# Shaping a minibinder against the phosphocarrier protein HPr

The target is HPr, a small bacterial protein that relays a phosphoryl group during sugar uptake. The site spans two helices and their neighboring loops, with a histidine and an arginine on one side and a methionine-rich patch on the other.

Target sequence: MIKAPVTIVNKLGLHARAAAKLSAKANEFNSQIQVEKAGRVVDCKSIMSVMMLAASKGTELILHIDGDDAQDAHLALELLIQNRFDEPE

Starting binder, 68 residues: SSLSLEEREERLYPRLRRIFRRLFKEEMGFSEEEVEEEAEEAVEIVKKRGPAELSEQEAIVEEFEANN

This is the structural model for those sequences.
Amino acid sequence: MIKAPVTIVNKLGLHARAAAKLSAKANEFNSQIQVEKAGRVVDCKSIMSVMMLAASKGTELILHIDGDDAQDAHLALELLIQNRFDEPE
Amino acid sequence: SSLSLEEREERLYPRLRRIFRRLFKEEMGFSEEEVEEEAEEAVEIVKKRGPAELSEQEAIVEEFEANN
């Protein structure tokens, strides 16, 4: 079980395209992956649930990752977020 | 039990669009132009997922409308 903080750093936050990329990346792994904002925990593999977080730039989230590939999933998700979901800003 | 494509287009997706517009404007602070663009994108992404996530989408809409 990994429980790790991450911060949203792209300008538009977890808008539609960013949420799609996050959920798609999470779906590459077998681990159970949840993302938490201010105590609200949702399935990171659901784009709807991720968008409903409405996480803006600067928001601290907590990843909850449990499974055999949890460390690989954590690294991949952290890199995607830190790289601004491949957005220019 | 599950919604047909026509029922999704007529009833579900317009409600999701309204929810996304409200989230992007009120919670994420997007401009009116950004809200319209992002809500349209969000609904298109949901449509591409097909019926596989339909029960979750319905539950989200029902919960949002019950609280707003």

The binder lays I19, F20 and L23 from helix 1, and I60 from helix 3, over HPr's M48, M51 and M52. Helix 2 runs past HPr's H15, A16, R17 and I47, while the binder's M28 and F30 meet the target loop from L12 to H15.

Structures and outcomes alike come from computational prediction, with no assay behind them. Each round edits the best design so far, which we call the baseline.

## Helix 2 and its surroundings

Round 1 makes A42E and I45Q. The binder's A42 sits against HPr's M51, and I45 against HPr's A16 and I47. Once these edits are made, the predicted interaction is badly undermined. The binder shifts to a different pose, where E42 hydrogen-bonds to the backbone of HPr's I47 and Q45 has no lasting partner. Polar side chains probably suit this greasy surface poorly, though neither edit is tested alone.

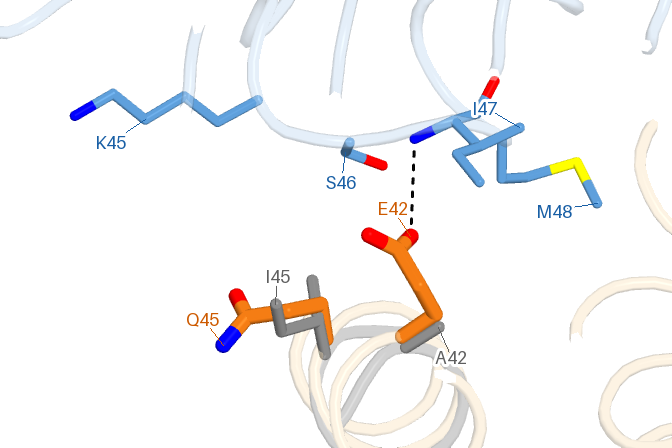
A42E and I45Q near HPr's K45 to M48, with the old binder laid onto the new pose; old side chains are gray, new ones orange and target residues blue. These views use one predicted model apiece and draw its polar contacts as dashes; the text counts only contacts that most of the models share.

Round 2 tries E34Y, at a residue that only grazes HPr's L12. Where this edit is made, predicted affinity is about the same, and the baseline stays. The tyrosine merely brushes HPr's L12 and R17, so despite some reshuffled contacts elsewhere, it seems too peripheral to bury useful surface.

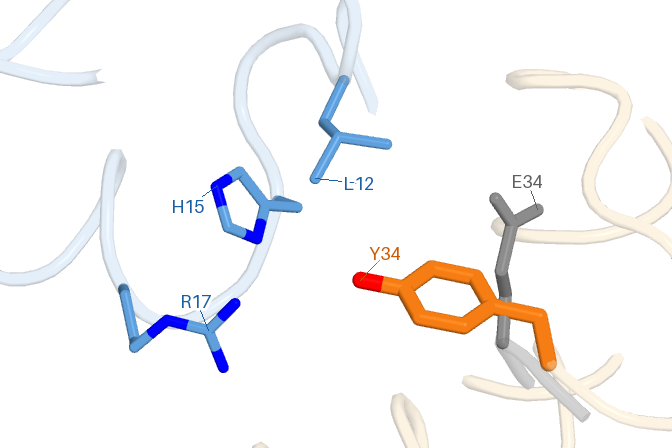
E34Y beside HPr's L12, H15 and R17.

Round 3 combines F30K, A42M, R49L and E56N. In the baseline, F30 covers HPr's L12 and H15, A42 and R49 meet HPr's M51 and I47 respectively, and E56 hydrogen-bonds to HPr's S46 and S49. The consequence for modelled binding is a steep decline. No reliable pose emerges, so there are no new contacts to help apportion the blame.

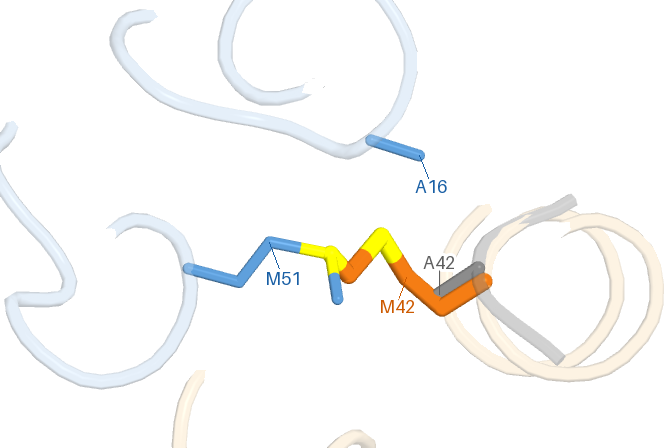
A42M beside HPr's A16 and M51.

Round 4 makes F20W, E38T, I45W and I60F. F20 and I60 lie on the target's methionines, E38 hydrogen-bonds to HPr's H15, and I45 touches HPr's A16 and I47. Once all four are in, the computed interaction is severely weakened, and the binder cannot be placed with confidence. Three larger aromatics may overfill the interface, while threonine may be too short to reach the histidine.

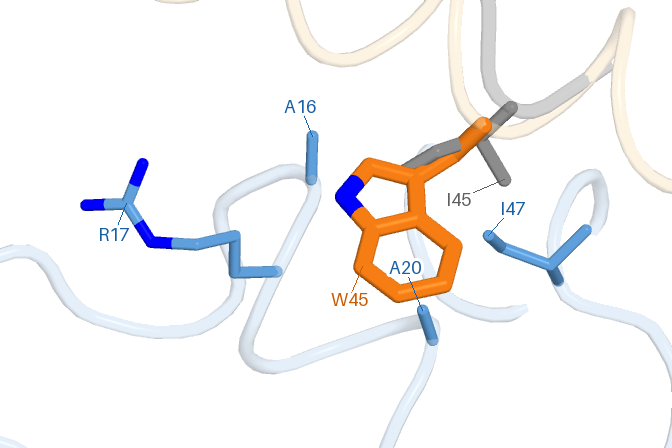
I45W among HPr's A16, R17, A20 and I47.

Round 5 pairs E41I with E62D. E41 rests on HPr's A16 and R17, forming a salt bridge with the arginine; E62 has no regular target contact. With this pair, predicted affinity climbs, and both edits enter the baseline. I41 lies against the same two residues, E38 gains a hydrogen bond to the backbone of HPr's A16, and F64 reaches HPr's M52. E56 loses its hydrogen bonds, and F20 leaves HPr's M48. I41 is the likelier contributor, since nonpolar packing can outweigh an exposed salt bridge, but the edits are not separated.

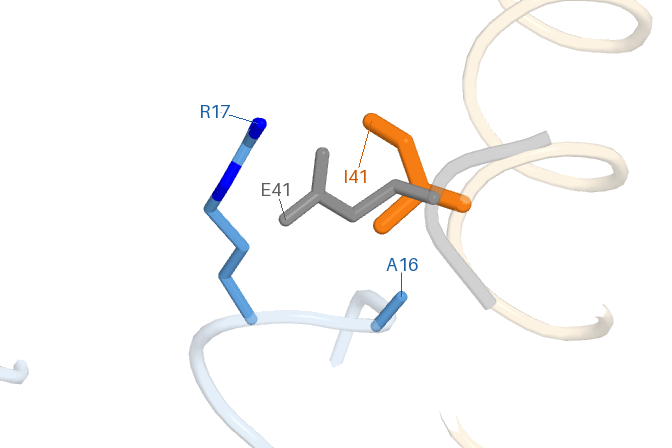
E41I beside HPr's A16 and R17.

## The methionine patch and the loops beside it

Round 6 brings F20M, L23F, E38K and V61A. F20 now sits on HPr's M51 and M52, and L23 on its M52 and A54; E38 bonds to HPr's H15 and A16, and V61 skims HPr's M48. The predicted result is much worse binding, without a dependable pose. Lysine cannot accept hydrogen bonds as glutamate does, which is one plausible cause among several.

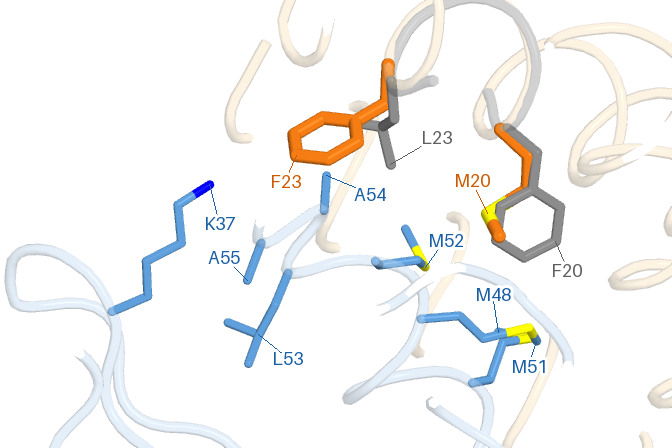
L23F and F20M near HPr's M48, M51, M52 and A54, with the variant laid onto the earlier design's pose.

Round 7 makes L23M and M28R. L23 touches HPr's M52 and A54, and M28 tucks against HPr's G13, L14 and A54. Once both are changed, the modelled interaction is greatly undermined. M23 keeps the leucine's partners, but R28 instead meets HPr's S56 and hydrogen-bonds to the backbone of its L12, while F30 comes off HPr's H15. The disturbance points toward the arginine, whose new bond may not repay the lost packing.

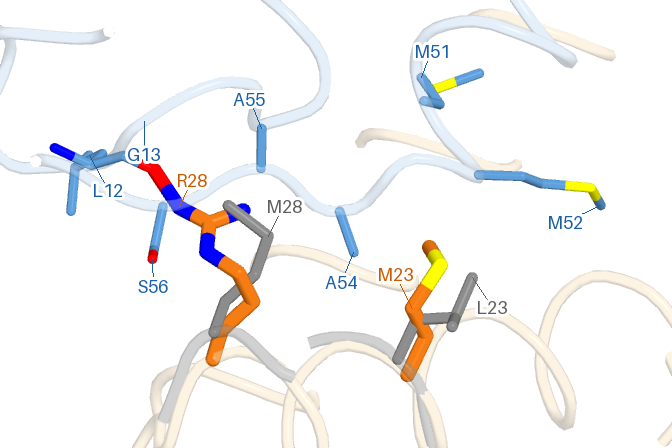
M28R and L23M near HPr's L12, G13, M52, A54 and S56.

Round 8 tries F20D and E56K. F20 rests on HPr's M51 and M52, whereas E56 by now hardly reaches HPr's S46. Where these edits are made, expected affinity falls sharply. D20 only grazes HPr's M51, K56 finds no stable partner, and contacts rearrange around the end of helix 1. Replacing a ring with a carboxylate beside methionines is probably the larger cost, since the charge gains nothing there for shedding its water.

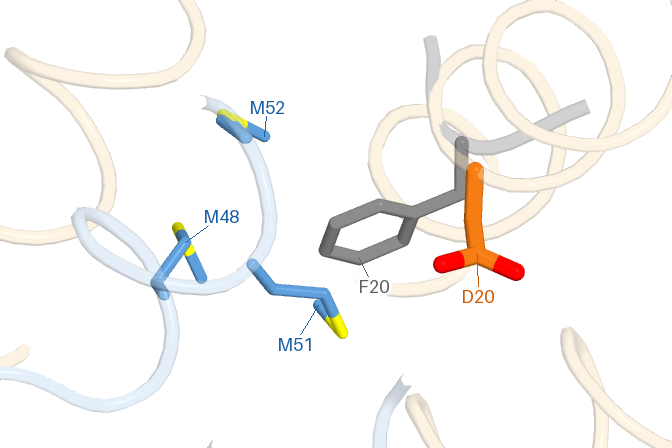
F20D facing HPr's M48, M51 and M52.

Round 9 combines F20W, M28V, I41V and E56R. F20 and E56 start as in the previous round, M28 meets HPr's G13, L14 and A54, and I41 meets HPr's A16 and R17. The consequence is far poorer predicted binding. W20 adds HPr's M48 and R56 forms a salt bridge with HPr's D43, but V28 keeps only the target's A54, and V41 only its R17. The shorter side chains may lose more than the others gain, or tryptophan may itself fit awkwardly.

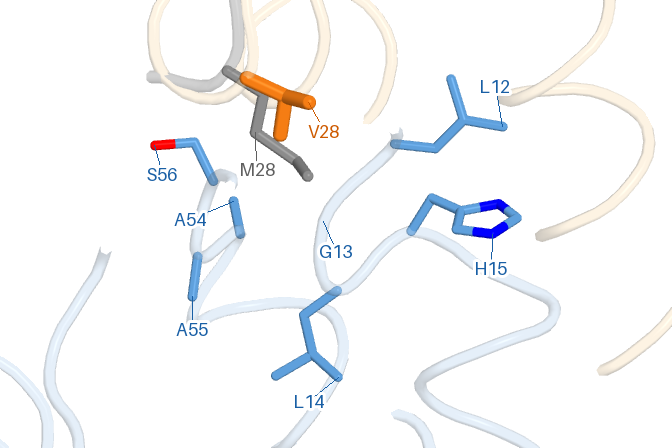
M28V between HPr's L12 to H15 and A54 to S56.

Round 10 makes V46E alone, at a valine lying against HPr's M48. Once it is made, the predicted interaction is weakened. E46 still touches that methionine, so the likely problem is chemistry: a charge now occupies a nonpolar contact.

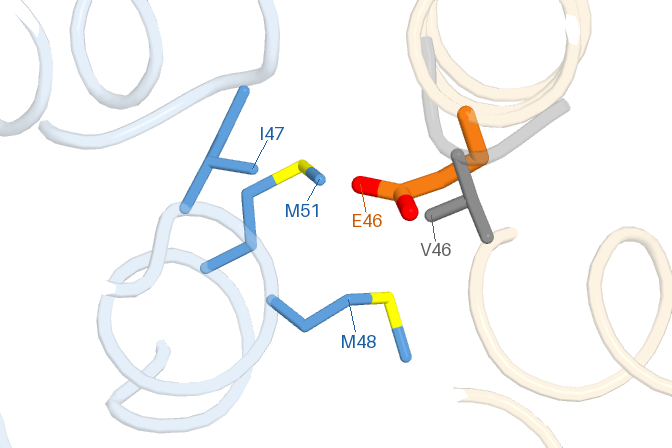
V46E near HPr's I47, M48 and M51.

## From HPr's M48 across to its H15

Round 11 introduces L16Y and F30Y. The binder's L16 leans on HPr's M48, and F30 on HPr's L12 and H15. With the two tyrosines, computed affinity drops a long way. Y16 retains the methionine; Y30 hydrogen-bonds to the backbone of HPr's L12 but leaves the histidine. Helix 2 also loses contacts with HPr's A16 and M51, suggesting that one or both larger side chains unsettle it.

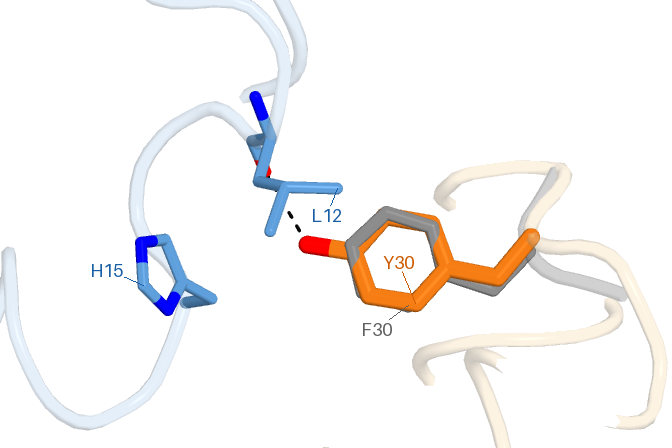
F30Y beside HPr's L12 and H15.

Round 12 tries F24Y, at a phenylalanine with no consistent target contact. The consequence here is that predicted binding improves, and Y24 joins the baseline. It hydrogen-bonds to the backbone of HPr's A16, while E38 gives up its own bond there and A42 eases off HPr's M51. The ring is apparently already placed so that an added hydroxyl can reach the target's main chain.

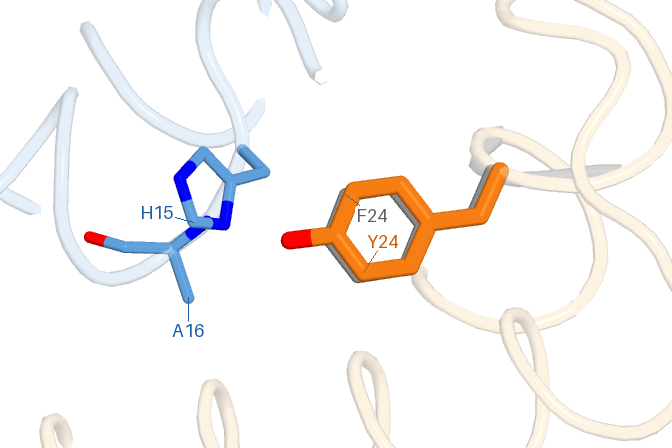
F24Y beside HPr's H15 and A16.

Round 13 makes L16D, at the leucine resting on HPr's M48. Once aspartate is in place, the modelled interaction is severely undermined. D16 scarcely reaches the methionine, F20 and I60 lose HPr's M52, and R49 loses HPr's I47. Such scattered changes suggest that the leucine supports the surrounding hydrophobic packing as well as making its own contact.

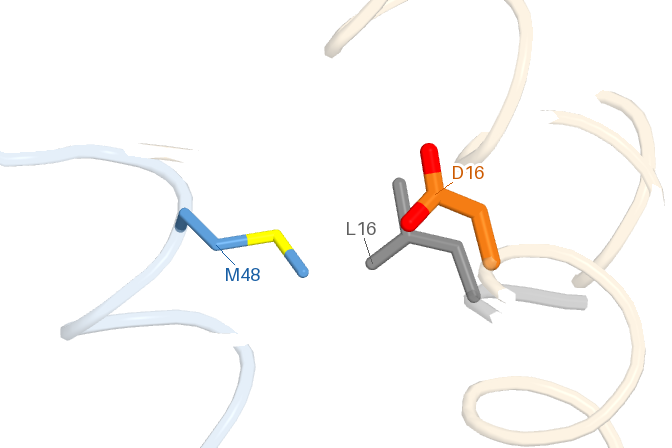
L16D beside HPr's M48.

Round 14 pairs E38L with A42Y. E38 hydrogen-bonds to HPr's H15, and A42 lightly touches HPr's A16 and M51. Where both are changed, predicted affinity plunges and the pose becomes uncertain. Leucine cannot make the hydrogen bond, and tyrosine probably lacks room. Glutamate and methionine at binder position 42 also appear in poor variants, though always with other edits.

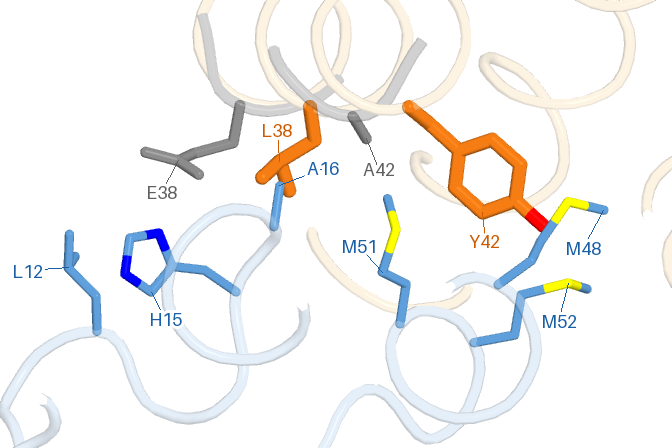
E38L and A42Y near HPr's H15, A16 and M51, with the variant laid onto the earlier design's pose.

Round 15 makes M28L, F30I, E38R and I41R. Between them, the original residues cover HPr's L12 to H15, R17 and A54. Computed binding comes out far worse, and no convincing pose is found. Two arginines near HPr's R17 could be repelled by it, but without trustworthy contacts that remains a guess.

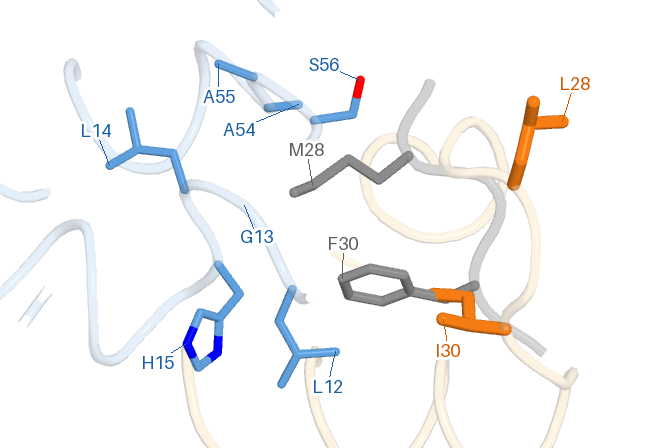
M28L and F30I near HPr's L12 to H15 and A54 to S56, with the variant laid onto the earlier design's pose.

## Around the rim of the interface

Round 16 tries E9M and Q57E. E9 makes no sustained contact with the target, and Q57 lies along HPr's M48. Once these are made, the predicted interaction is roughly preserved, and neither edit is carried forward. M9 remains unengaged and E57 keeps the methionine contact. Unlike the glutamate tried at position 46, this one can perhaps leave its charge in water.

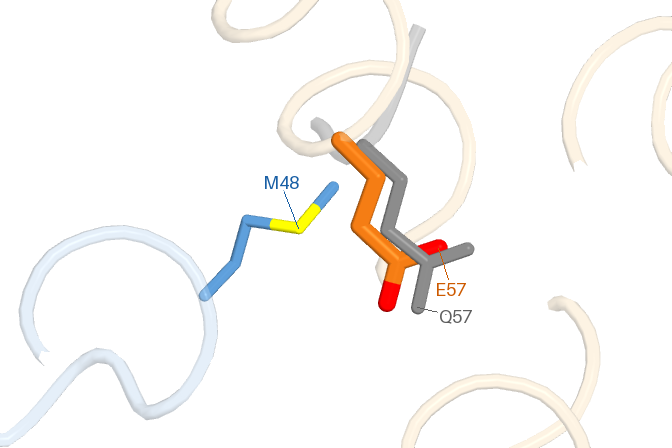
Q57E beside HPr's M48.

Round 17 makes F30M, replacing the ring that covers HPr's L12 and H15. Where this edit is made, expected affinity declines. M30 only brushes those residues, so hydrophobicity alone seems insufficient: a flexible chain probably cannot match the broad, rigid face of phenylalanine.

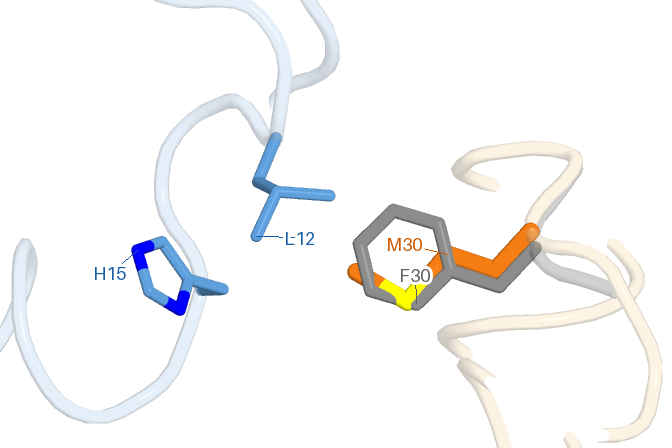
F30M beside HPr's L12 and H15.

Round 18 combines E6P, E10R, E40R and I45L. None of the three glutamates has a lasting target contact, while I45 sits on HPr's A16 and I47. The consequence is better predicted binding, and all four edits are kept. L45 holds both partners and adds HPr's A20; the other new residues stay off the target. Y24 trades its bond to HPr's A16 for bonds to the backbone of HPr's L14 and M51, and settles against the histidine. F20 loses HPr's M52, and M28 loses HPr's L14. Leucine's shape is a plausible explanation, but the other edits could contribute through charge or the binder's fold.

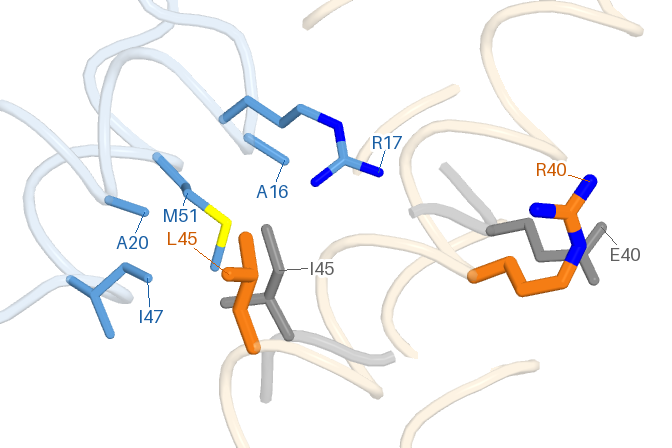
I45L and E40R with HPr's A16, R17, A20, I47 and M51.

## The whole interface

The best design is the one from round 18, carrying E6P, E10R, F24Y, E40R, E41I, I45L and E62D. It is predicted to bind far better than the start, with a confidently modelled interface.

Final binder: SSLSLPERERRLYPRLRRIFRRLYKEEMGFSEEEVEEEARIAVELVKKRGPAELSEQEAIVDEFEANN

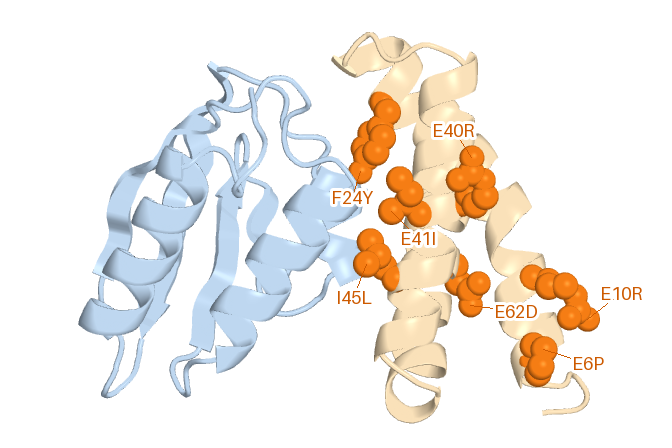
The final complex, with HPr pale blue, the binder pale orange and side chains that differ from the start as orange spheres.

The predictions favor a largely nonpolar cover over HPr's M48, M51 and M52, supplied by the binder's L16, I19, F20, L23, I60, V61 and F64. Along helix 2, they favor medium-sized aliphatic side chains, I41 against HPr's A16 and R17 and L45 against its A16, A20 and I47, with a small alanine at binder position 42. These helix 2 preferences are inferred from combined edits.

Around HPr's H15, the favored arrangement mixes packing with well-placed hydrogen bonds. Single edits support tyrosine at binder position 24, reaching the target's backbone, and phenylalanine at 30. M28 and E38 also look worth keeping, though neither is changed alone.

The predictions argue against acidic residues at binder positions 16 and 46, and probably 20, and more tentatively against bulk at 42 or positive charge at 28 and 38. Peripheral positions such as 9 and 34 appear more forgiving. A new hydrogen bond or salt bridge is no guarantee of better predicted binding when close nonpolar packing is lost along with it.